Side-chain recognition between a nanobody and an XdhC family protein

The site on this gammaproteobacterial XdhC family protein posed a problem of mixed chemistry. A helix presented nonpolar side chains among glutamates and glutamines, while neighbouring loops offered an aspartate and bare glycine backbone. A binder had to cover the nonpolar surface without stranding the polar groups beside it.

Target sequence: MNIFTEAAKLEEQNCPFAMAQIVDSRGSTPRHSAQMLVRADGSIVGTIGGGMVERKVIEESLQALQERKPRLFHGRMARNGADAVGSDCGGAMSVFISGHG

Starting nanobody: EVQLLESGGGEVQPGGSLRLSCAASGFTVSEDFMSWYRQAPGKQREWVSTIIPKGITNYAESVKGRFTISRDNAKNTLYLQMSSLRAEDTAVYYCAKREYYNGSYSTSFAKYWGQGTLVTVKP

Co-folded model of the target and the binder:
Amino acid sequence: MNIFTEAAKLEEQNCPFAMAQIVDSRGSTPRHSAQMLVRADGSIVGTIGGGMVERKVIEESLQALQERKPRLFHGRMARNGADAVGSDCGGAMSVFISGHG
Amino acid sequence: EVQLLESGGGEVQPGGSLRLSCAASGFTVSEDFMSWYRQAPGKQREWVSTIIPKGITNYAESVKGRFTISRDNAKNTLYLQMSSLRAEDTAVYYCAKREYYNGSYSTSFAKYWGQGTLVTVKP
């Protein structure tokens, strides 16, 4: 499903949704540039890379809808442990979240 | 195993109130996105309301101000308080649990459903 097609549909229906966009990324992240649409029921179209950061972004998106103000989310993977070699060591991203409707 | 059991449906006059319950087992209600959906005869199932772990709630425009989603974490139970009921609210109401699928593109949360409870608002 194309996120822009779904956004247009939701706008026509006056259904609220949020858009989440990676605007900065550093280190080892699953995605360095991506977009995700979050519907008011918490369902999504697209992805910003999965995992715990994505779940937090979905929650922040629903909060942005309730509060009716944009948010800039800074996702840091607070990884400790020397045995995390070759995995998500210190990956970070900033995600701009805007509500619509 | 995830199980959801809705109850509290029934017949009510216009303007009346009902509280729906969804007893959950196999997971913790407060740790997941929980939703209510409804399906009227001959229509597609439509979203009604969602509550997330942080306690943020959202509602479909058609029910905003009349319905309240809530949960009782000690009883592991989800609720939908319905007031000012109208004939168009007549539907089978479903409790749903959502679980995020890790790592998949263009996926929605997995949904687990109850059997539903019928609400009839008499003319």

All structures were computed, and every change in binding was a prediction, not a measurement. Residues are numbered sequentially along each chain, not by an antibody scheme. Each candidate was made by swapping binder residues in the best design so far, called the parent.

1. With Tyr100 to Phe and Asn102 to Arg, the candidate was expected to bind about as tightly as the parent, which was kept. In CDR3, Tyr100 had hydrogen-bonded to target Glu54, and Asn102 to the backbone of target Gly51. In a shifted pose, Phe100 lay against target Arg55 and Ile58, while Arg102 grazed target Met52. New packing may have offset the lost bonds.

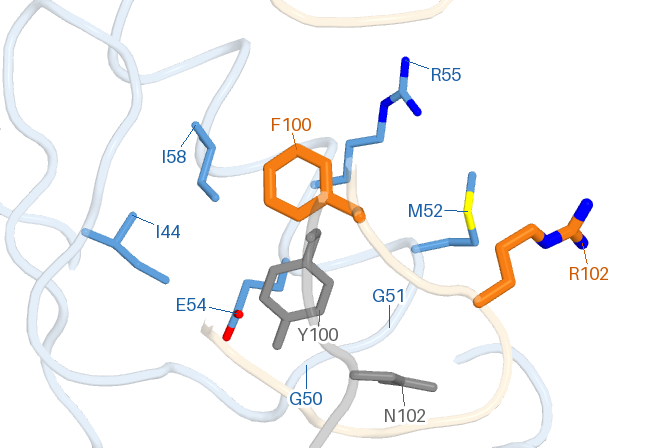
Tyr100 to Phe and Asn102 to Arg near target Gly51, Glu54 and Ile58, with old side chains gray, new ones orange and target residues blue. In every panel, a dashed line is a polar contact in that particular model; the description keeps to bonds found in a majority of the models.

2. Swapping Ile56 to Tyr loosened the predicted grip. This CDR2 isoleucine had rested on target Gln63 and Gln66. The larger ring may have fitted poorly in this parent, but no reliable pose emerged to show it.

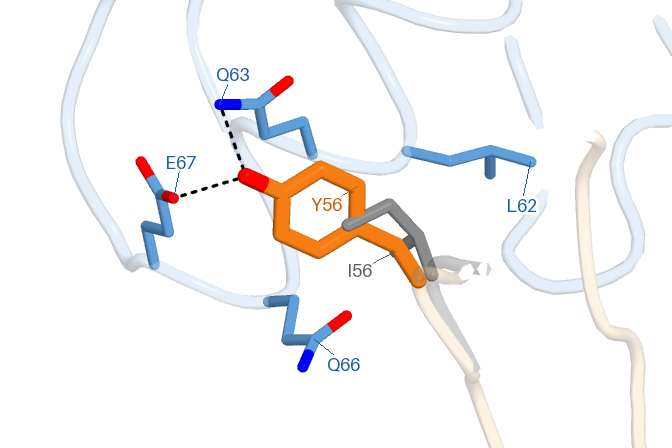
Ile56 to Tyr beside target Gln63 and Gln66.

3. Pro53 to Tyr with Tyr105 to Trp made modelled binding worse. Pro53 had only brushed target Glu59, and Tyr105 had no steady partner. The candidate could not be placed with confidence, and the old contacts did not explain the loss.

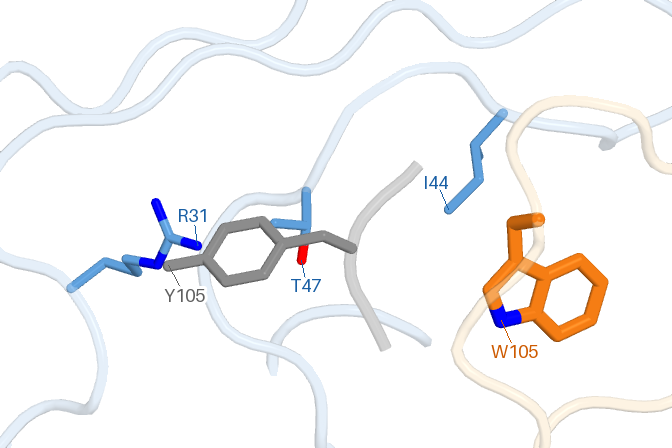
Tyr105 to Trp, laid onto the parent's pose, near target Arg31, Ile44 and Thr47.

4. For Ser104 to Arg with Ser108 to Gly, computed affinity seemed level with that of the parent, which stayed. Ser108 had skimmed target Ser43, and neither new CDR3 residue made a lasting contact, suggesting that both positions were peripheral here.

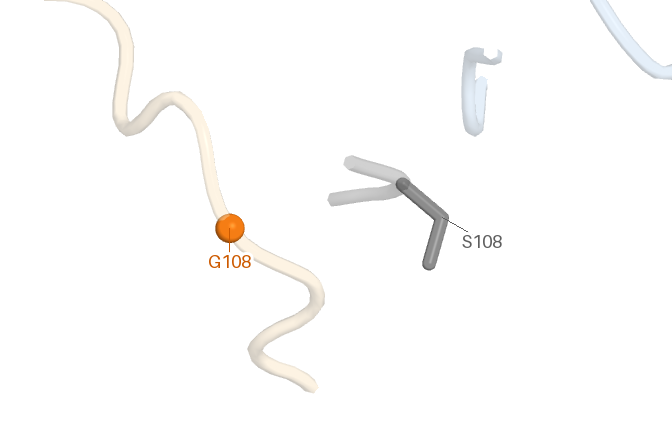
Ser108 to Gly, with the parent laid onto the new pose and no target residue close enough to draw.

5. As for Ile52 to Lys with Lys54 to His, the prediction was far looser binding. Ile52 had covered target Glu59 and Leu62, while Lys54 had formed a salt bridge with target Glu60 and a hydrogen bond with target Gln63. Putting charge beside a leucine or removing the salt bridge could have been responsible, but the new pose was uncertain.

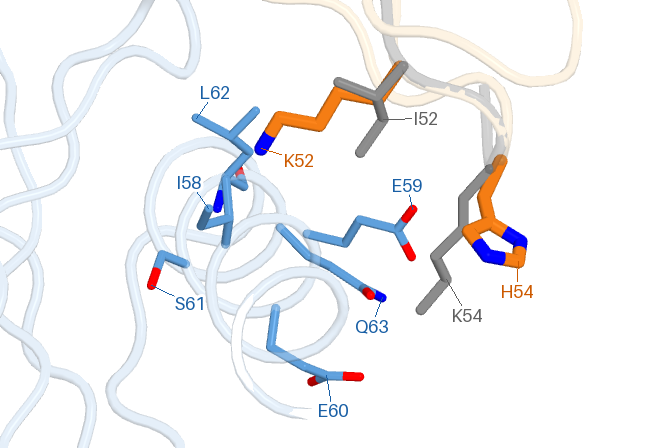
Ile52 to Lys and Lys54 to His, laid onto the parent's pose, near target Glu59, Glu60 and Leu62.

6. The candidate with Tyr100 to Asn and Thr107 to Phe was expected to bind more weakly. Tyr100 had lain against target Gly50 and Glu54, whereas Thr107 had no regular contact. Asparagine perhaps lacked the ring's reach, although no dependable structure confirmed this.

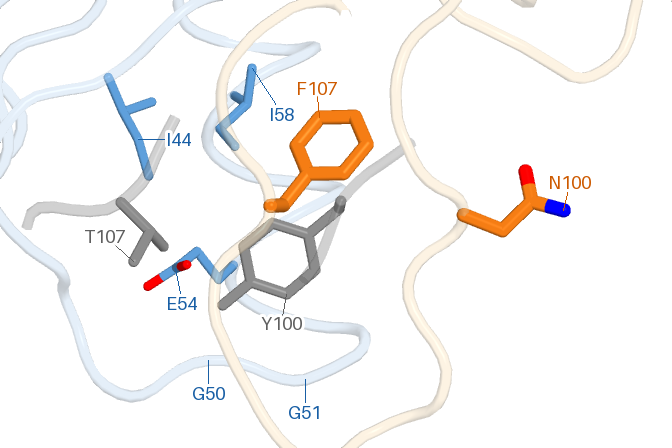
Tyr100 to Asn and Thr107 to Phe, laid onto the parent's pose, near target Ile44, Gly50 and Glu54.

7. Swapping Ile52 to Thr and Asn102 to Phe tightened the predicted grip, and both were carried forward. Thr52 still lay against target Glu59 and added a hydrogen bond, which isoleucine cannot make. Phe102 traded a hydrogen bond for packing over target Gly50 and Gly51, whose lack of side chains lets a ring approach closely. Either swap could have supplied the gain.

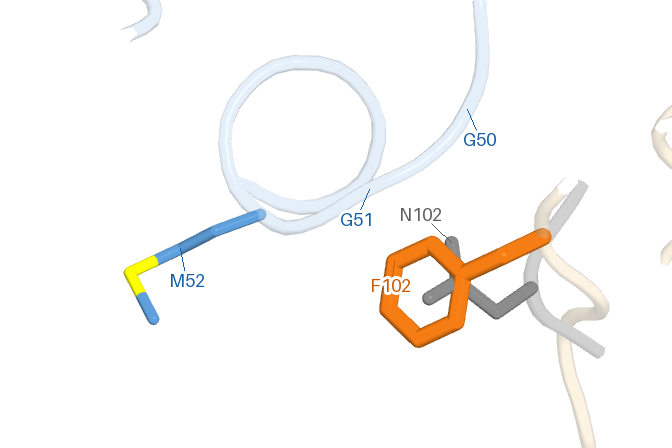
Asn102 to Phe beside target Gly50, Gly51 and Met52.

8. Together, Asp32 to Gln, Asn58 to Val and Ser106 to Trp made little difference to modelled binding and were not kept. Val58 exchanged a bond to the backbone of target Ala40 for packing against target Ala40, Leu62 and Gln66. Trp106 lost serine's contacts with target Thr47 and Glu54, while position 32 stayed marginal. Gains and losses possibly cancelled.

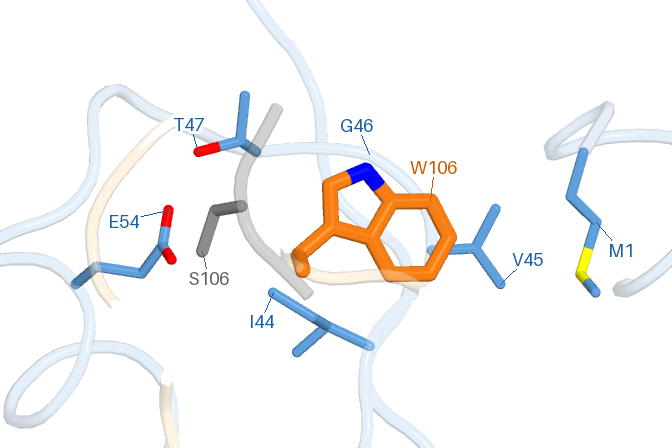
Ser106 to Trp near target Thr47 and Glu54.

9. For Lys54 to Ser with Ala110 to Phe, computed affinity was higher, and this candidate became the parent. Ser54 kept the backbone hydrogen bond to target Glu59 and added another through its hydroxyl. In CDR3, Phe110 reached target Asp41 and Ser43, where alanine had made no steady contact.

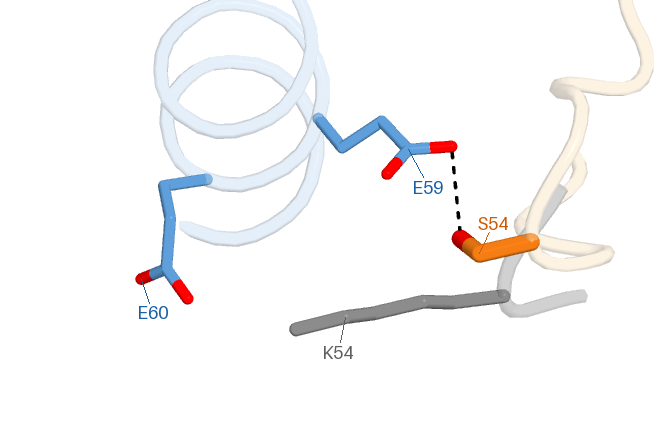
Lys54 to Ser beside target Glu59 and Glu60.

10. On returning Ser54 to Lys, the prediction was looser binding. Lysine formed a salt bridge with target Glu60 but gave up the hydroxyl bond to target Glu59, and binder Pro53 and Tyr100 lost contacts too. In this parent, a short hydrogen-bond donor apparently served better than a flexible cation.

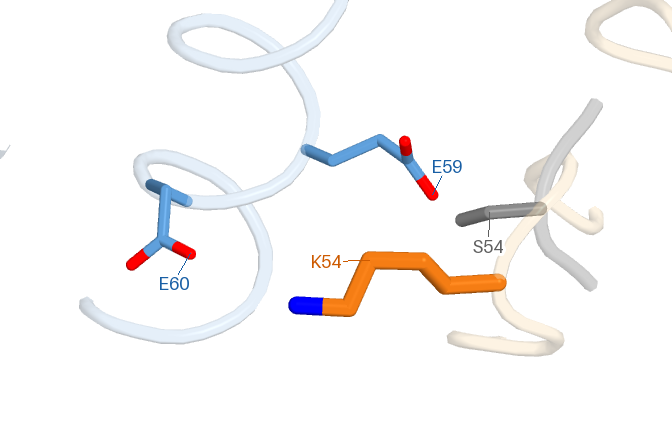
Ser54 to Lys beside target Glu59 and Glu60.

11. With Thr52 to Asn, Pro53 to Asp and Ser54 to Tyr, the candidate was expected to bind far more weakly. The swaps replaced both small hydroxyl side chains that had held target Glu59 and introduced an acid nearby. Repulsion and lost bonds were plausible causes, though no trustworthy pose was found.

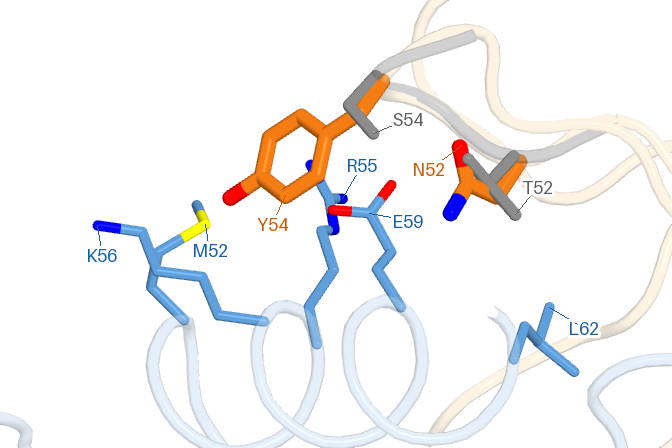
Thr52 to Asn and Ser54 to Tyr, laid onto the parent's pose, near target Arg55, Glu59 and Leu62.

12. Swapping Arg98 to Ile tightened the predicted grip and gave a new parent. This CDR3 arginine had hydrogen-bonded to the backbone of target Gly42, whereas isoleucine settled against target Asp41, Gly42 and Ser43. A compact nonpolar side chain probably covered this stretch without the cost of stripping water from a charge.

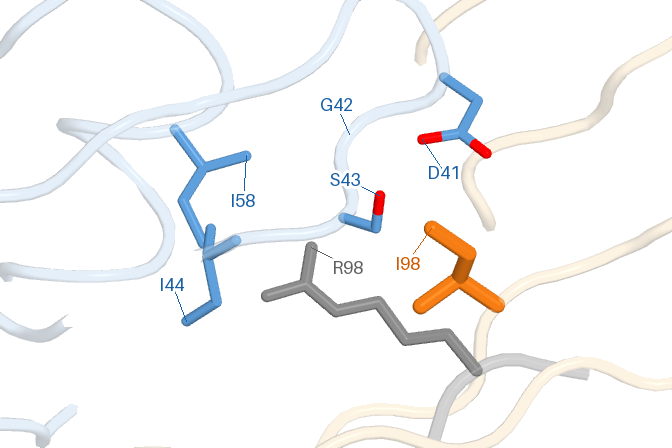
Arg98 to Ile beside target Asp41, Gly42 and Ser43.

13. Ser104 to Asn with Phe109 to Leu made modelled binding worse. Asn104 made fuller contact with target Pro30, and Leu109 met target Ser43 and Ile44 as phenylalanine had. Leucine may have covered that strand less well, but the contacts gave no clear cause.

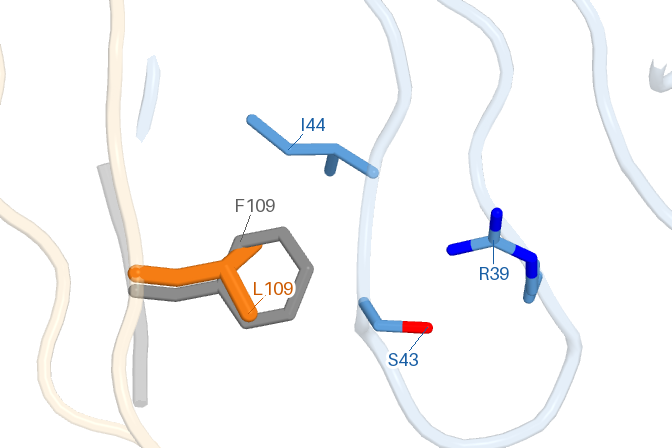
Phe109 to Leu near target Arg39, Ser43 and Ile44.

14. For Ser54 to Lys, Ile56 to Tyr and Phe102 to His, computed affinity was higher, and all three were retained. Tyr56 stayed against target Gln63 and Gln66 and added a hydrogen bond to the former. His102 preserved ring packing on target Gly51 and Arg55 while bonding to the glycine's backbone. Lys54 kept its backbone bond to target Glu59. Since Lys54 and Tyr56 had each been unfavorable alone, either His102 outweighed them or their effects depended on the surrounding residues.

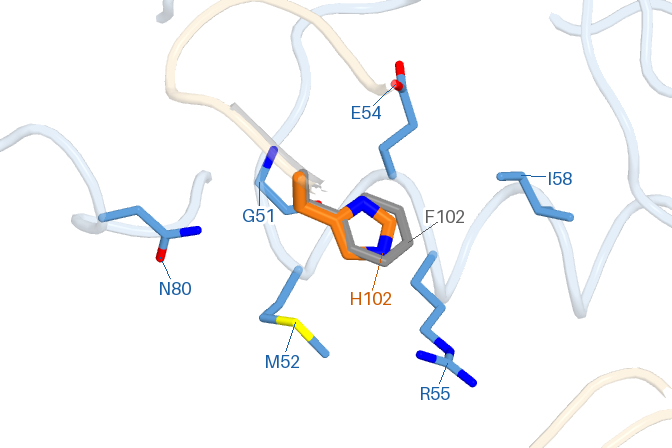
Phe102 to His near target Gly51, Glu54 and Arg55.

15. As for Thr52 to Asp with Asn58 to Asp, the prediction was far looser binding. Thr52 had bonded to target Glu59, and Asn58 to the backbone of target Leu62 and Gln66. The pose was unresolved, but carboxylates cannot donate such bonds and were probably repelled by the acidic helix.

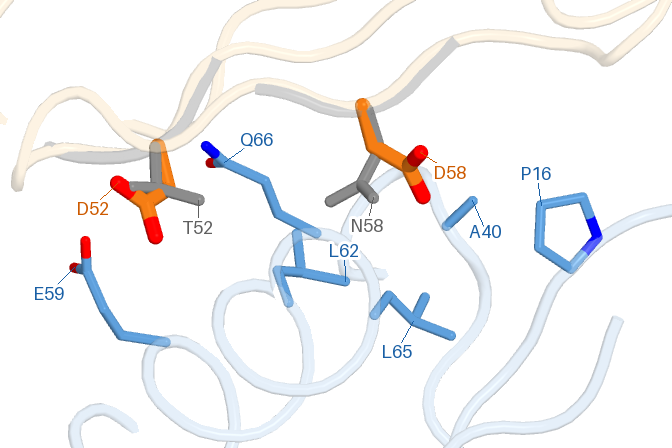
Thr52 to Asp and Asn58 to Asp, laid onto the parent's pose, near target Glu59, Leu62 and Gln66.

16. The candidate with Lys54 to Tyr and Tyr105 to Trp was expected to bind more weakly. Tyr54 met target Glu59 much as lysine had. Trp105 kept a backbone bond to target Arg31 but left target Pro30, and binder His102 and Gly103 lost their bonds to target Gly51, suggesting a less well seated CDR3.

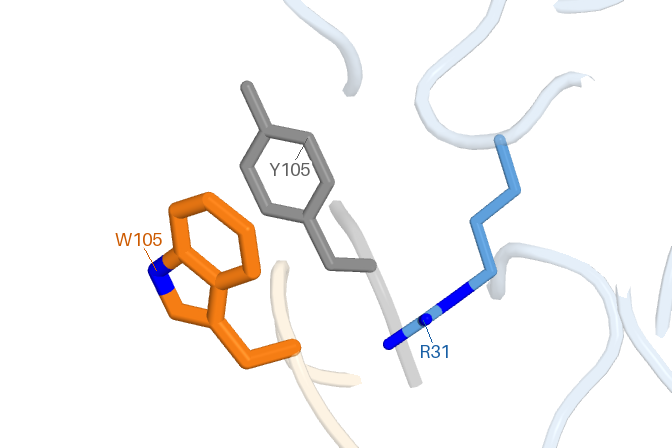
Tyr105 to Trp beside target Arg31, with the parent laid onto the new pose.

17. Swapping Thr52 to Val, Ile98 to Leu and Thr107 to Glu greatly loosened the predicted grip. Valine preserved threonine's packing but could not hydrogen-bond to target Glu59, and Leu98 remained against target Ser43. Glu107 gained a salt bridge with target Arg39 but gave up packing on target Ile44 and bonds to target Glu54. The lost threonine bonds were a likely cause, though no swap was isolated.

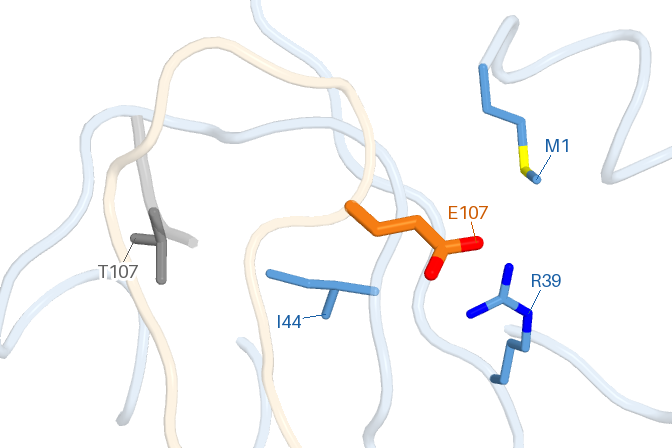
Thr107 to Glu near target Arg39 and Ile44, with the parent laid onto the new pose.

18. Asp32 to Gln with Phe33 to Gln made modelled binding far worse. In CDR1, Phe33 had covered target Ile58, Glu59 and Leu62, which glutamine scarcely reached. Because Gln32 had been tolerated among the swaps of candidate 8, losing the ring was the likelier cause.

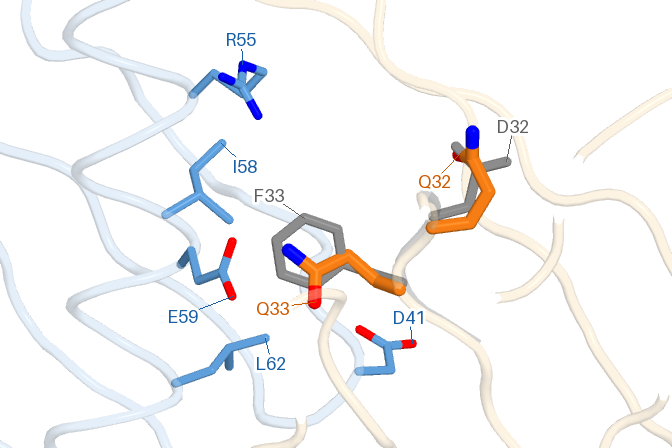
Asp32 to Gln and Phe33 to Gln near target Arg55, Ile58, Glu59 and Leu62.

Candidate 14 was the best overall, with a confidently modelled interface and far better predicted binding than the start. It carried Ile52 to Thr, Ile56 to Tyr, Arg98 to Ile, Asn102 to His and Ala110 to Phe.

Final nanobody: EVQLLESGGGEVQPGGSLRLSCAASGFTVSEDFMSWYRQAPGKQREWVSTITPKGYTNYAESVKGRFTISRDNAKNTLYLQMSSLRAEDTAVYYCAKIEYYHGSYSTSFFKYWGQGTLVTVKP

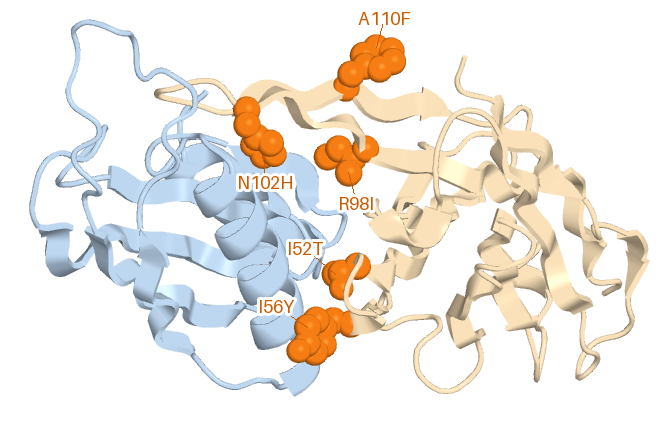
The whole final complex, with the target pale blue, the binder pale orange and side chains that differ from the start as orange spheres.

Along the target's helix, the predictions favored nonpolar cover flanked by neutral hydrogen-bond donors. Binder Phe33 supplied a ring over target Ile58 and Leu62, Thr52 a small hydroxyl for target Glu59, and Asn58 an amide for the helix backbone. Binder positions 54 and 56 were less settled: serine and isoleucine won the single comparisons, yet the best design carried lysine and tyrosine.

Across the target's loops and strand, the predictions favored isoleucine over arginine at binder position 98, with framework Tyr37 and Trp47 against target Asp41. The best design also had rings at positions 100, 105 and 109, a hydrogen-bonding ring at 102 for target Gly51, and threonine at 107 for target Glu54. The changes to avoid, all inferred from combined swaps, were charge at position 52, added acids in CDR2, removal of either threonine hydroxyl and loss of the Phe33 ring. A new salt bridge did not by itself assure tighter predicted binding.